Mutating a nanobody against an Arthrobacter CdiI immunity protein

The target, a CdiI immunity protein domain-containing protein from Arthrobacter: MSVEWDAQQRDVVELVHSDGFQPWEVWVEYIAVAGNASEKAVADYIFGRGDLPQLERDLLDEGLKSLVEKEWDDQLPRFFQHVTRTNTGLEDR

The starting binder, a 114-residue nanobody: DVQLQESGGGLVQAGGSLRLSCAASGSTSRIYIRGWWRQAPGKEREFVARISATGSTRLADSVKGRFTISIDSAENTLALQMNRLKPEDTAVYYCFAYAGINYWGQGTQVTVSS

Structure prediction before any mutation:
Amino acid sequence: MSVEWDAQQRDVVELVHSDGFQPWEVWVEYIAVAGNASEKAVADYIFGRGDLPQLERDLLDEGLKSLVEKEWDDQLPRFFQHVTRTNTGLEDR
Amino acid sequence: DVQLQESGGGLVQAGGSLRLSCAASGSTSRIYIRGWWRQAPGKEREFVARISATGSTRLADSVKGRFTISIDSAENTLALQMNRLKPEDTAVYYCFAYAGINYWGQGTQVTVSS
Repeated sequence: MSVEWDAQQRDVVELVHSDGFQPWEVWVEYIAVAGNASEKAVADYIFGRGDLPQLERDLLDEGLKSLVEKEWDDQLPRFFQHVTRTNTGLEDR
Repeated sequence: DVQLQESGGGLVQAGGSLRLSCAASGSTSRIYIRGWWRQAPGKEREFVARISATGSTRLADSVKGRFTISIDSAENTLALQMNRLKPEDTAVYYCFAYAGINYWGQGTQVTVSS
């Protein structure tokens, strides 16, 4: 059991933290691409408290692509309107 | 970190075409959204187009039917094909990538002369 996350898990943990995804949201998309792990196992993995077999990690990555796409599209009008001052990536260096 | 480098900008006559490219390097395994924004002089940066990691595309209404966004799967390179260019397309075009936070390129100038 490693306390240090590999790059795959670290990226997921950071994404979930930054976007505020709930475990059920992630799990639903992961099940949709034929994931087989329980919601609890997925929650433990995405919060850095547990592991998943490599196949399940890869399926979770696929589910996350769909989830992020939906959230990005929902935020696009707001992001478009506020590019200059409060949420521009130009100032987030 | 992700590094983005645009190329392909330049001066073109109205009605002409340009193809922009954006090479991504660094920690690119978790890029979920890639796309293009542009900023004309005196205006706020505006969305142009994005392609998701699932391959789904979205373009701004002002460029639909004229611009096409794609990824070269072999080279991790984002492209924007710009056809039937108009003077109002004149702007600095920025490549962006979303991987939990937004990453931006330095921009490439596109100038469309009448």

The site was mostly helical, running from target Asp11 to Asp19 and from Leu64 to Thr84, and it mixed charged side chains with hydrophobic ones. All structures and binding effects described here were predicted by computation, and none was measured. Residues are numbered sequentially along each chain, without an antibody numbering scheme. Each step made two mutations in the binder and compared the variant with the parent sequence, the best design up to that point.

The first step was S52R+N102L. In the binder's CDR2, Ser52 hydrogen-bonded to target Glu69, while CDR3 Asn102 lay against target Phe79. The predicted interaction suffered badly, and the variant had no reliable pose. Arginine complements glutamate in charge, but it may have been too long for the serine's place.

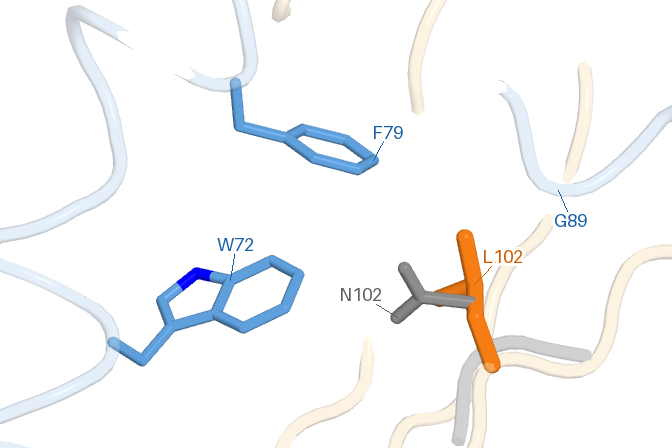
N102L laid onto the parent's pose near target Trp72 and Phe79, with the old side chain gray, the new one orange and target residues blue. Each close-up shows one of several predicted models, with close polar atoms joined by dashes; some don't hold up in repeat predictions, and the text doesn't count them.

Next came R30F+F96L. CDR1 Arg30 touched target Gln8 and Asp11 and formed a salt bridge with Asp61, and CDR3 Phe96 rested on target Trp72. Modelling indicated a much weaker interface, with no dependable placement. Lost charge pairing or reduced aromatic packing could have been responsible.

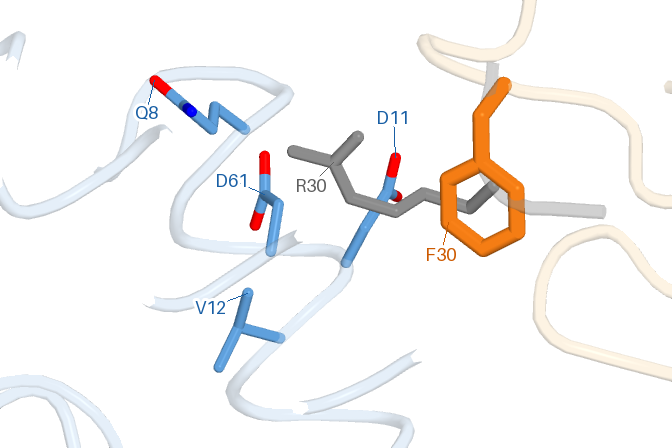
R30F laid onto the parent's pose, near target Gln8, Asp11 and Asp61.

S52N+T54R changed two CDR2 residues that hydrogen-bonded to target Glu69, with Thr54 also lying against target Lys65. Here, predicted binding got far worse, and the pose was uncertain. Both short hydroxyl side chains were gone, and the arginine may have brought positive charge too near Lys65.

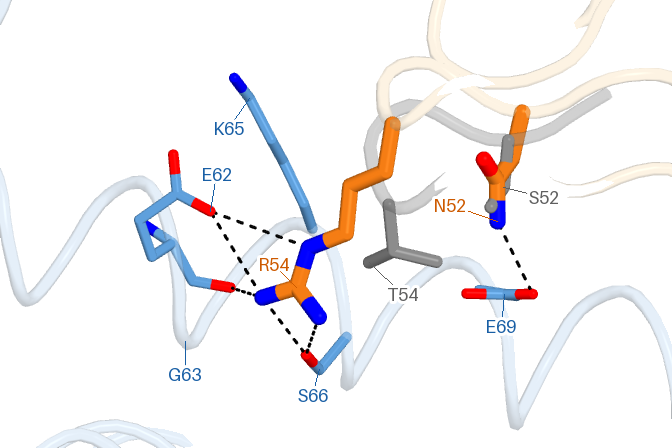
S52N+T54R, with target Lys65, Ser66 and Glu69.

I33Y+R50Y replaced CDR1 Ile33 and CDR2 Arg50, which both leaned on target Trp72. Arg50 also paired with target Asp73. The prediction was a much worse binder with no settled pose. Two new rings may have crowded the tryptophan, and tyrosine could not reproduce the salt bridge.

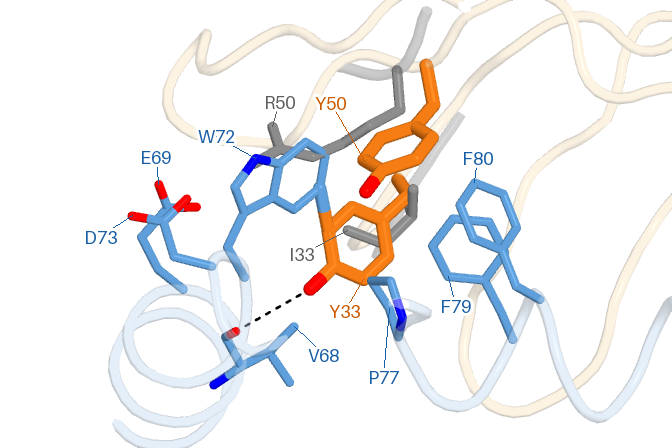
I33Y+R50Y, with target Trp72 and Asp73.

In Y32H+Y98N, CDR1 Tyr32 had covered target Leu15, Leu64, Lys65 and Val68, while CDR3 Tyr98 had touched target Val68 and Trp72 and hydrogen-bonded to Asp19. The computed interaction suffered greatly, leaving no trustworthy pose. The smaller polar replacements probably covered this hydrophobic patch poorly.

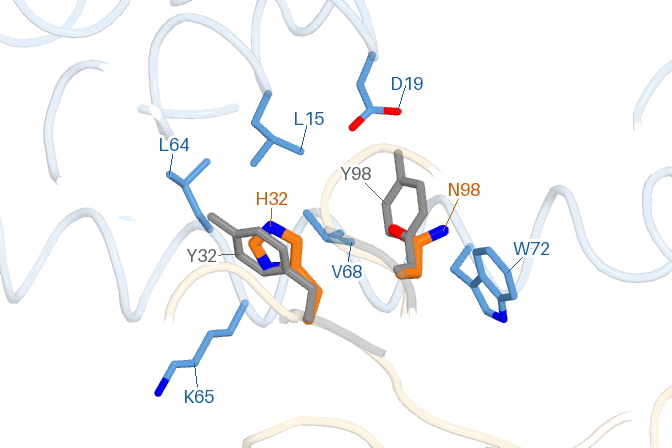
Y32H+Y98N laid onto the parent's pose, with target Leu15, Asp19, Val68 and Trp72.

S52H+G100L altered Ser52, beside target Glu69, and CDR3 Gly100, whose backbone hydrogen-bonded to target Ser18. The modelled interface weakened sharply, and the binder could not be placed reliably. Histidine may have been too bulky at 52, although the leucine could also have contributed.

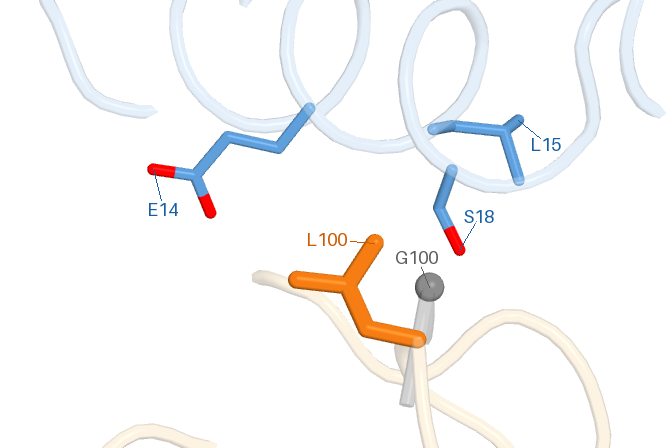
G100L, with target Glu14, Leu15 and Ser18.

R58Q+N102T replaced CDR2 Arg58, which formed a salt bridge with target Asp73, and Asn102, the neighbour of target Phe79. With this pair, binding was predicted to get worse. The pose was too uncertain to show which mutation mattered.

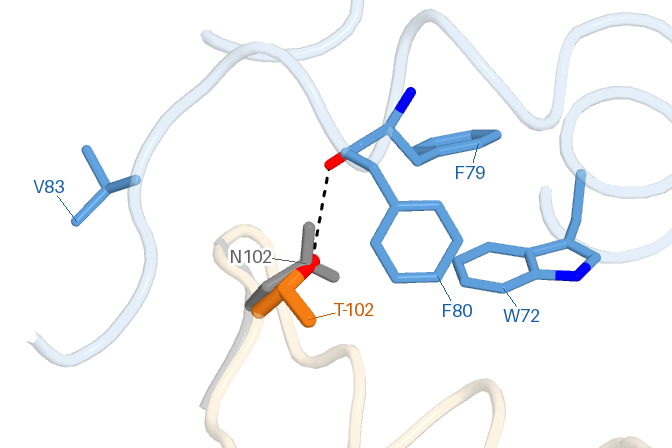
N102T, with target Trp72, Phe79 and Phe80.

R30I+Y98E changed Arg30, paired with target Asp61, and Tyr98, which spanned target Asp19, Val68 and Trp72. The result was a far worse predicted binder without a credible pose. Glutamate at 98 removed the ring and may have been repelled by Asp19.

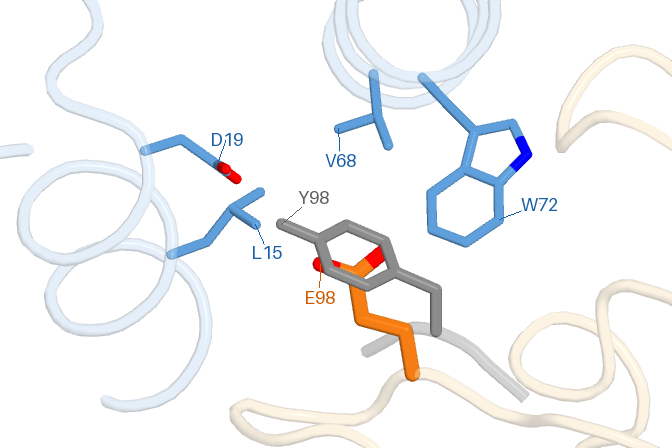
Y98E laid onto the parent's pose, with target Asp19, Val68 and Trp72.

In S56H+F96L, CDR2 Ser56 had hydrogen-bonded to target Glu69, and Phe96 had contacted target Trp72. The predicted interaction suffered heavily, and no pose was convincing. This second setback with Leu96 suggested a need for a ring there, though the mutation was never tested alone.

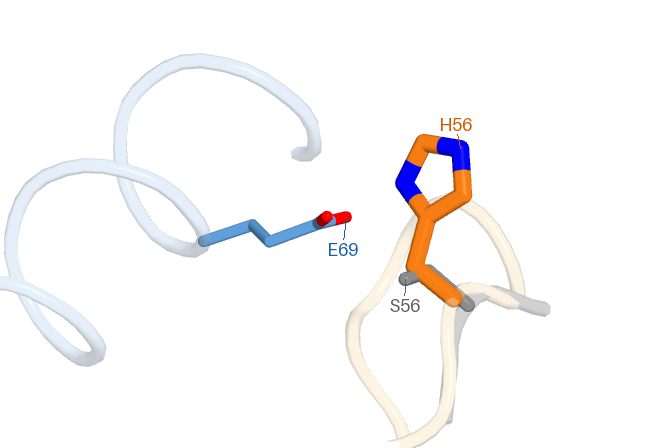
S56H laid onto the parent's pose, beside target Glu69.

Y32F+T54Y altered Tyr32, on the patch around target Leu15 and Val68, and Thr54, against target Lys65 and Glu69. The model predicted a much weaker interface and gave no firm placement. Position 32 lost only a hydroxyl while 54 gained a large ring, and either change might have disturbed the fit.

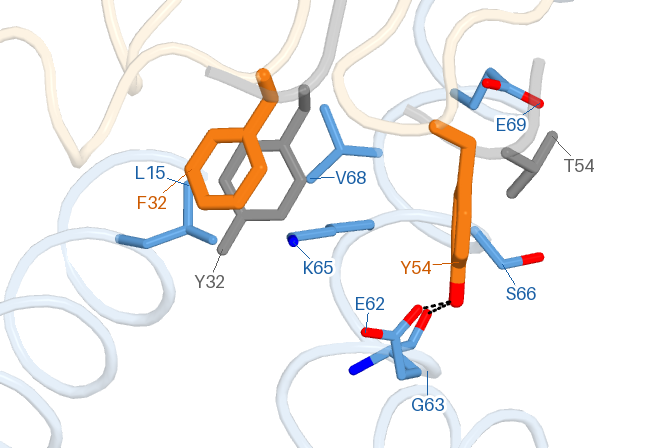
Y32F+T54Y, with target Leu15, Lys65, Val68 and Glu69.

R58I+I101R replaced Arg58, the partner of target Asp73, and CDR3 Ile101, which had no consistent target contact. This time predicted binding got better, and the variant became the parent sequence. Ile58 only grazed Asp73, Arg101 found no regular partner, and binder Tyr32 lost touch with target Leu64. These contacts did not explain the gain, but they showed that the salt bridge at 58 was dispensable.

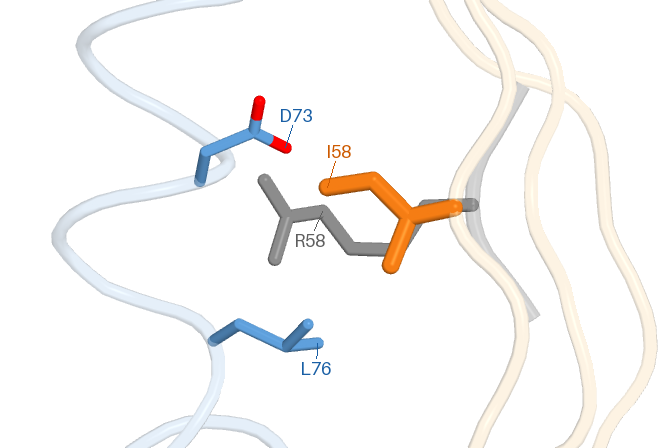
R58I, with target Asp73 and Leu76.

G100R+N102D changed Gly100 and Asn102, which in this parent only brushed target Ser18 and Trp72, respectively. The prediction was a better binder, and both mutations were carried forward. In a shifted pose, Arg100 lay along target Glu14 and Leu15 and formed a salt bridge with Glu14, while Asp102 made no lasting contact. Arginine's long stem and charged tip plausibly suited this mixed surface, though its effect was not isolated.

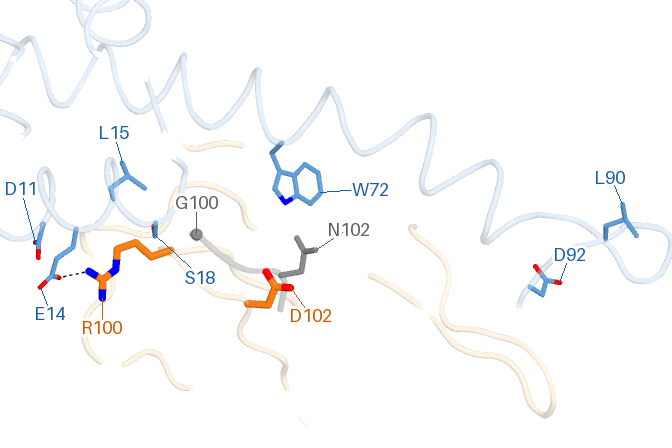
G100R+N102D, with target Glu14, Leu15, Ser18 and Trp72.

R30K+Y32F altered Arg30, now paired with target Asp11 and Asp61, and Tyr32, which again reached target Leu64 along with Leu15, Lys65 and Val68. The computed interaction suffered severely. The pose moved, Lys30 held only Asp11, and Phe32 lost Leu64. New bonds from binder Arg50 and Ser56 to target Glu69 did not compensate. Two setbacks with Phe32 suggested that the tyrosine hydroxyl mattered.

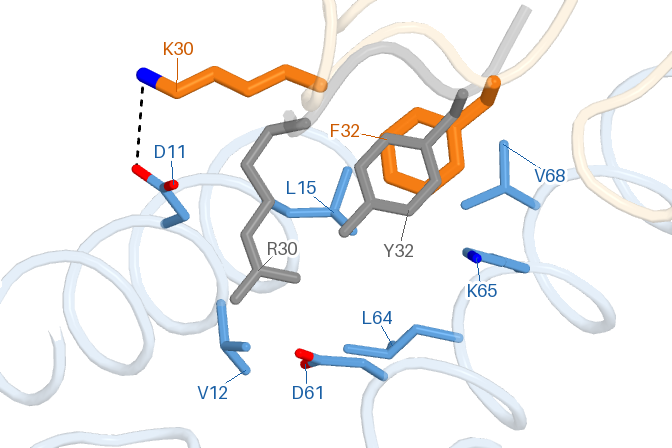
R30K+Y32F, with target Asp11, Leu15, Asp61 and Leu64.

Y32R+A53R replaced Tyr32 and CDR2 Ala53, both of which touched target Lys65. Modelling pointed to a greatly weakened interface with no reliable pose. Two arginines beside a lysine probably introduced both crowding and repulsion.

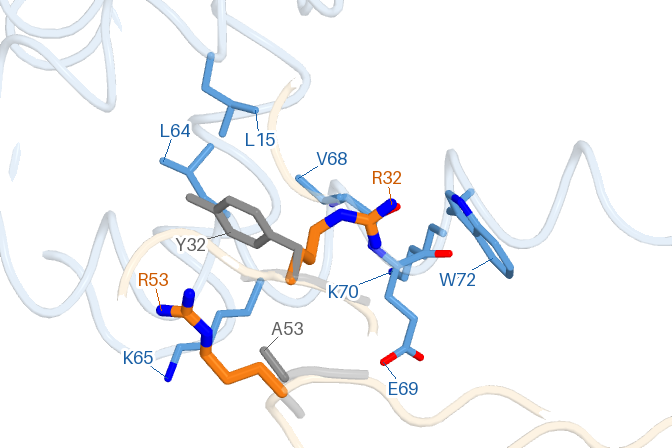
Y32R+A53R laid onto the parent's pose, with target Leu64, Lys65 and Val68.

Y32M+R100M changed Tyr32 and Arg100, which shared target Leu15, with Arg100 also paired to target Glu14. For this variant, predicted binding got much worse. Met32 lost Leu15, and Met100 lay on target Asp11, Val12 and Leu15 without a salt bridge. As the pose shifted, the backbone of binder Ser29 bonded to target Lys65, but binder Phe47, Arg50 and Thr54 lost their packing on target Leu76, Trp72 and Lys65, respectively. Flexible hydrophobic chains apparently could not stand in for the ring and the charge.

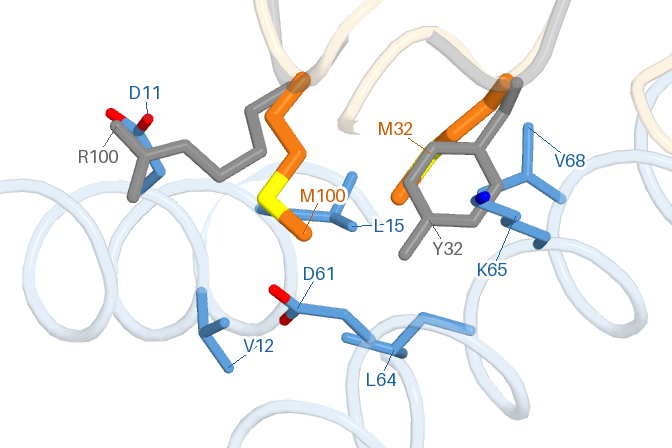
Y32M+R100M with the old binder laid onto the new pose, near target Asp11, Leu15 and Val68.

In S29F+T54S, CDR1 Ser29 had lacked a stable contact, while Thr54 had engaged target Lys65 and Glu69. The outcome was a worse predicted binder. Phe29 reached target Asp11, and Ser54 kept the Glu69 hydrogen bond but lost Lys65. In the altered pose, binder Arg30 left Asp11 to lie against target Asp61 and the like-charged Lys65, and binder Arg100 slipped off target Leu15. Threonine's methyl group may have helped seat the loop, or the new ring may have displaced CDR1.

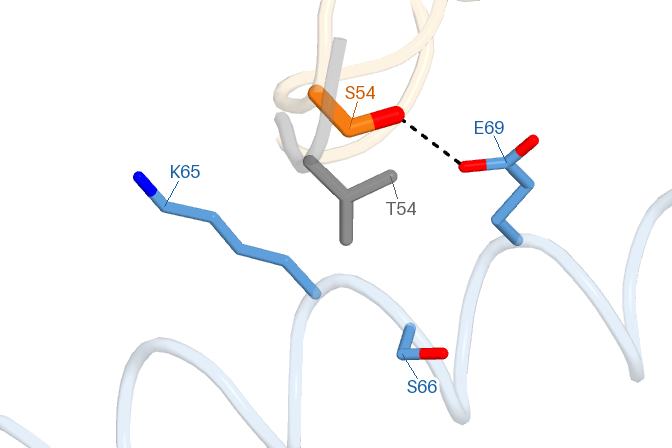
T54S, with target Lys65, Ser66 and Glu69.

R30P+F96Y replaced Arg30, salt-bridged to target Asp11 and Asp61, and Phe96, which rested on target Trp72. The predicted interaction benefited, and the variant became the parent sequence. Pro30 touched Asp11 without either salt bridge, while Tyr96 kept its packing and added a hydrogen bond to Trp72. That bond, or a CDR1 stiffened by proline, may have outweighed the lost charge pairs.

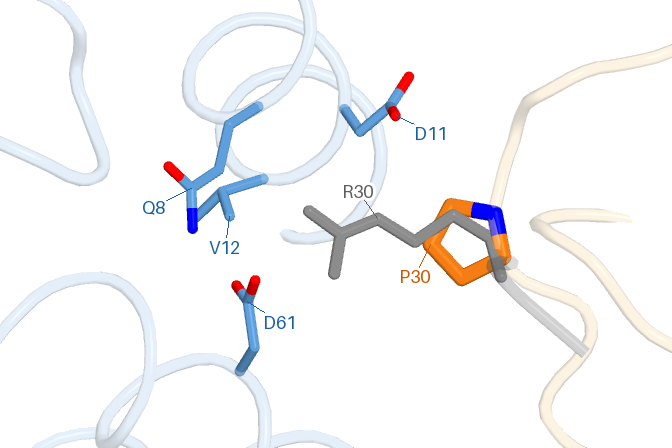
R30P, with target Gln8, Asp11 and Asp61.

Y32W+A53V altered Tyr32, amid target Leu15, Leu64, Lys65 and Val68, and Ala53, against Lys65. The model predicted a far weaker interface, with an unresolved pose. Both replacements were larger and may have overfilled the space around Lys65.

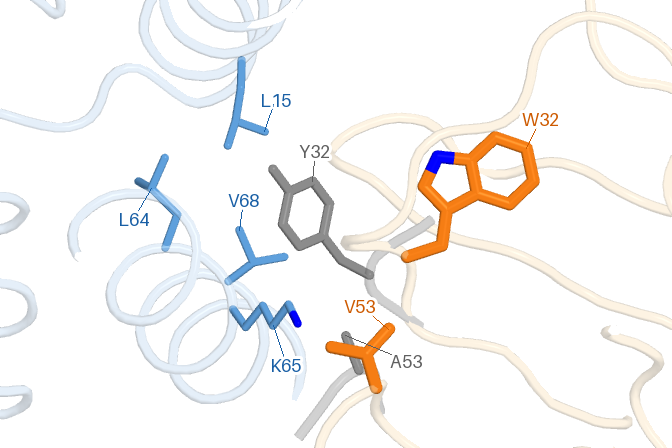
Y32W+A53V laid onto the parent's pose, with target Leu15, Leu64, Lys65 and Val68.

S52L+S56D changed Ser52, hydrogen-bonded to target Glu69, and Ser56, by then only at that residue's fringe. Here, computed binding got far worse, and no pose could be trusted. Leucine could not supply the hydrogen bond, and aspartate probably set one negative charge against another.

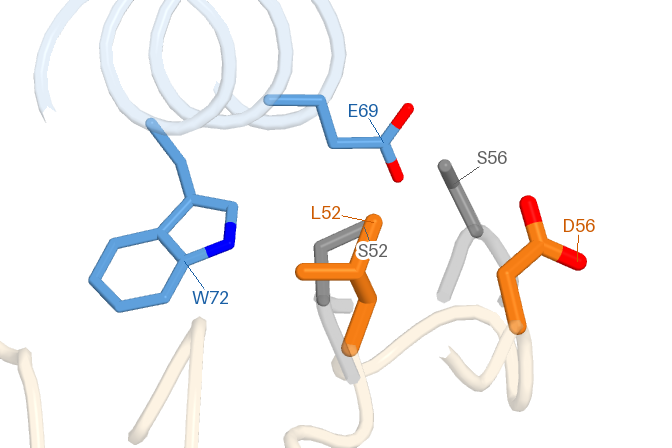
S52L+S56D, with target Glu69 and Trp72.

The best design overall combined R58I+I101R, G100R+N102D and R30P+F96Y. It was predicted to bind far better than the starting nanobody, with a confidently modelled interface.

Its sequence was: DVQLQESGGGLVQAGGSLRLSCAASGSTSPIYIRGWWRQAPGKEREFVARISATGSTILADSVKGRFTISIDSAENTLALQMNRLKPEDTAVYYCYAYARRDYWGQGTQVTVSS

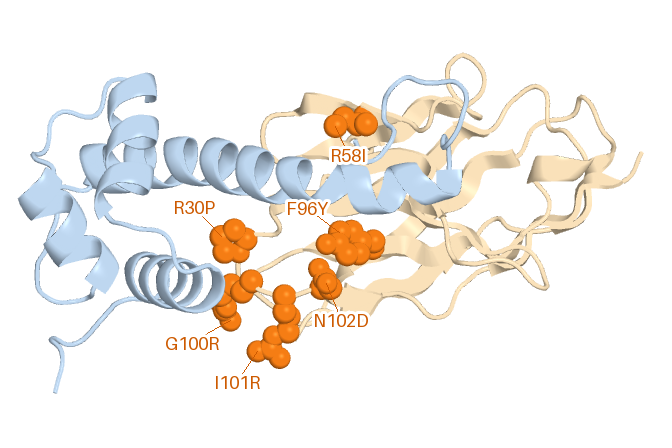
The final complex, with the target pale blue, the binder pale orange and the side chains that differ from the start as orange spheres.

For this target, the predictions favored aromatic cover of the hydrophobic centre. Binder Tyr32 lay across target Leu15, Leu64, Lys65 and Val68, and every variant that replaced it fared far worse. Binder Ile33, Arg50, Tyr96 and Tyr98 surrounded target Trp72, with both tyrosines also making hydrogen bonds. Binder Ile58 and the framework residues Trp37 and Phe47 together covered target Leu76, Phe79 and Phe80.

Around that centre, the predictions favored small side chains at binder positions 52 to 54, with serine and threonine bonding to target Glu69, and arginines at 50 and 100 to meet target Asp73 and Glu14. Salt bridges from positions 30 and 58 were expendable. The changes to avoid were added bulk at 52 to 54, loss of the rings at 32, 96 or 98, and like charges beside target Asp19, Lys65 or Glu69. Because every mutation came in a pair, these preferences remained inferences about individual positions.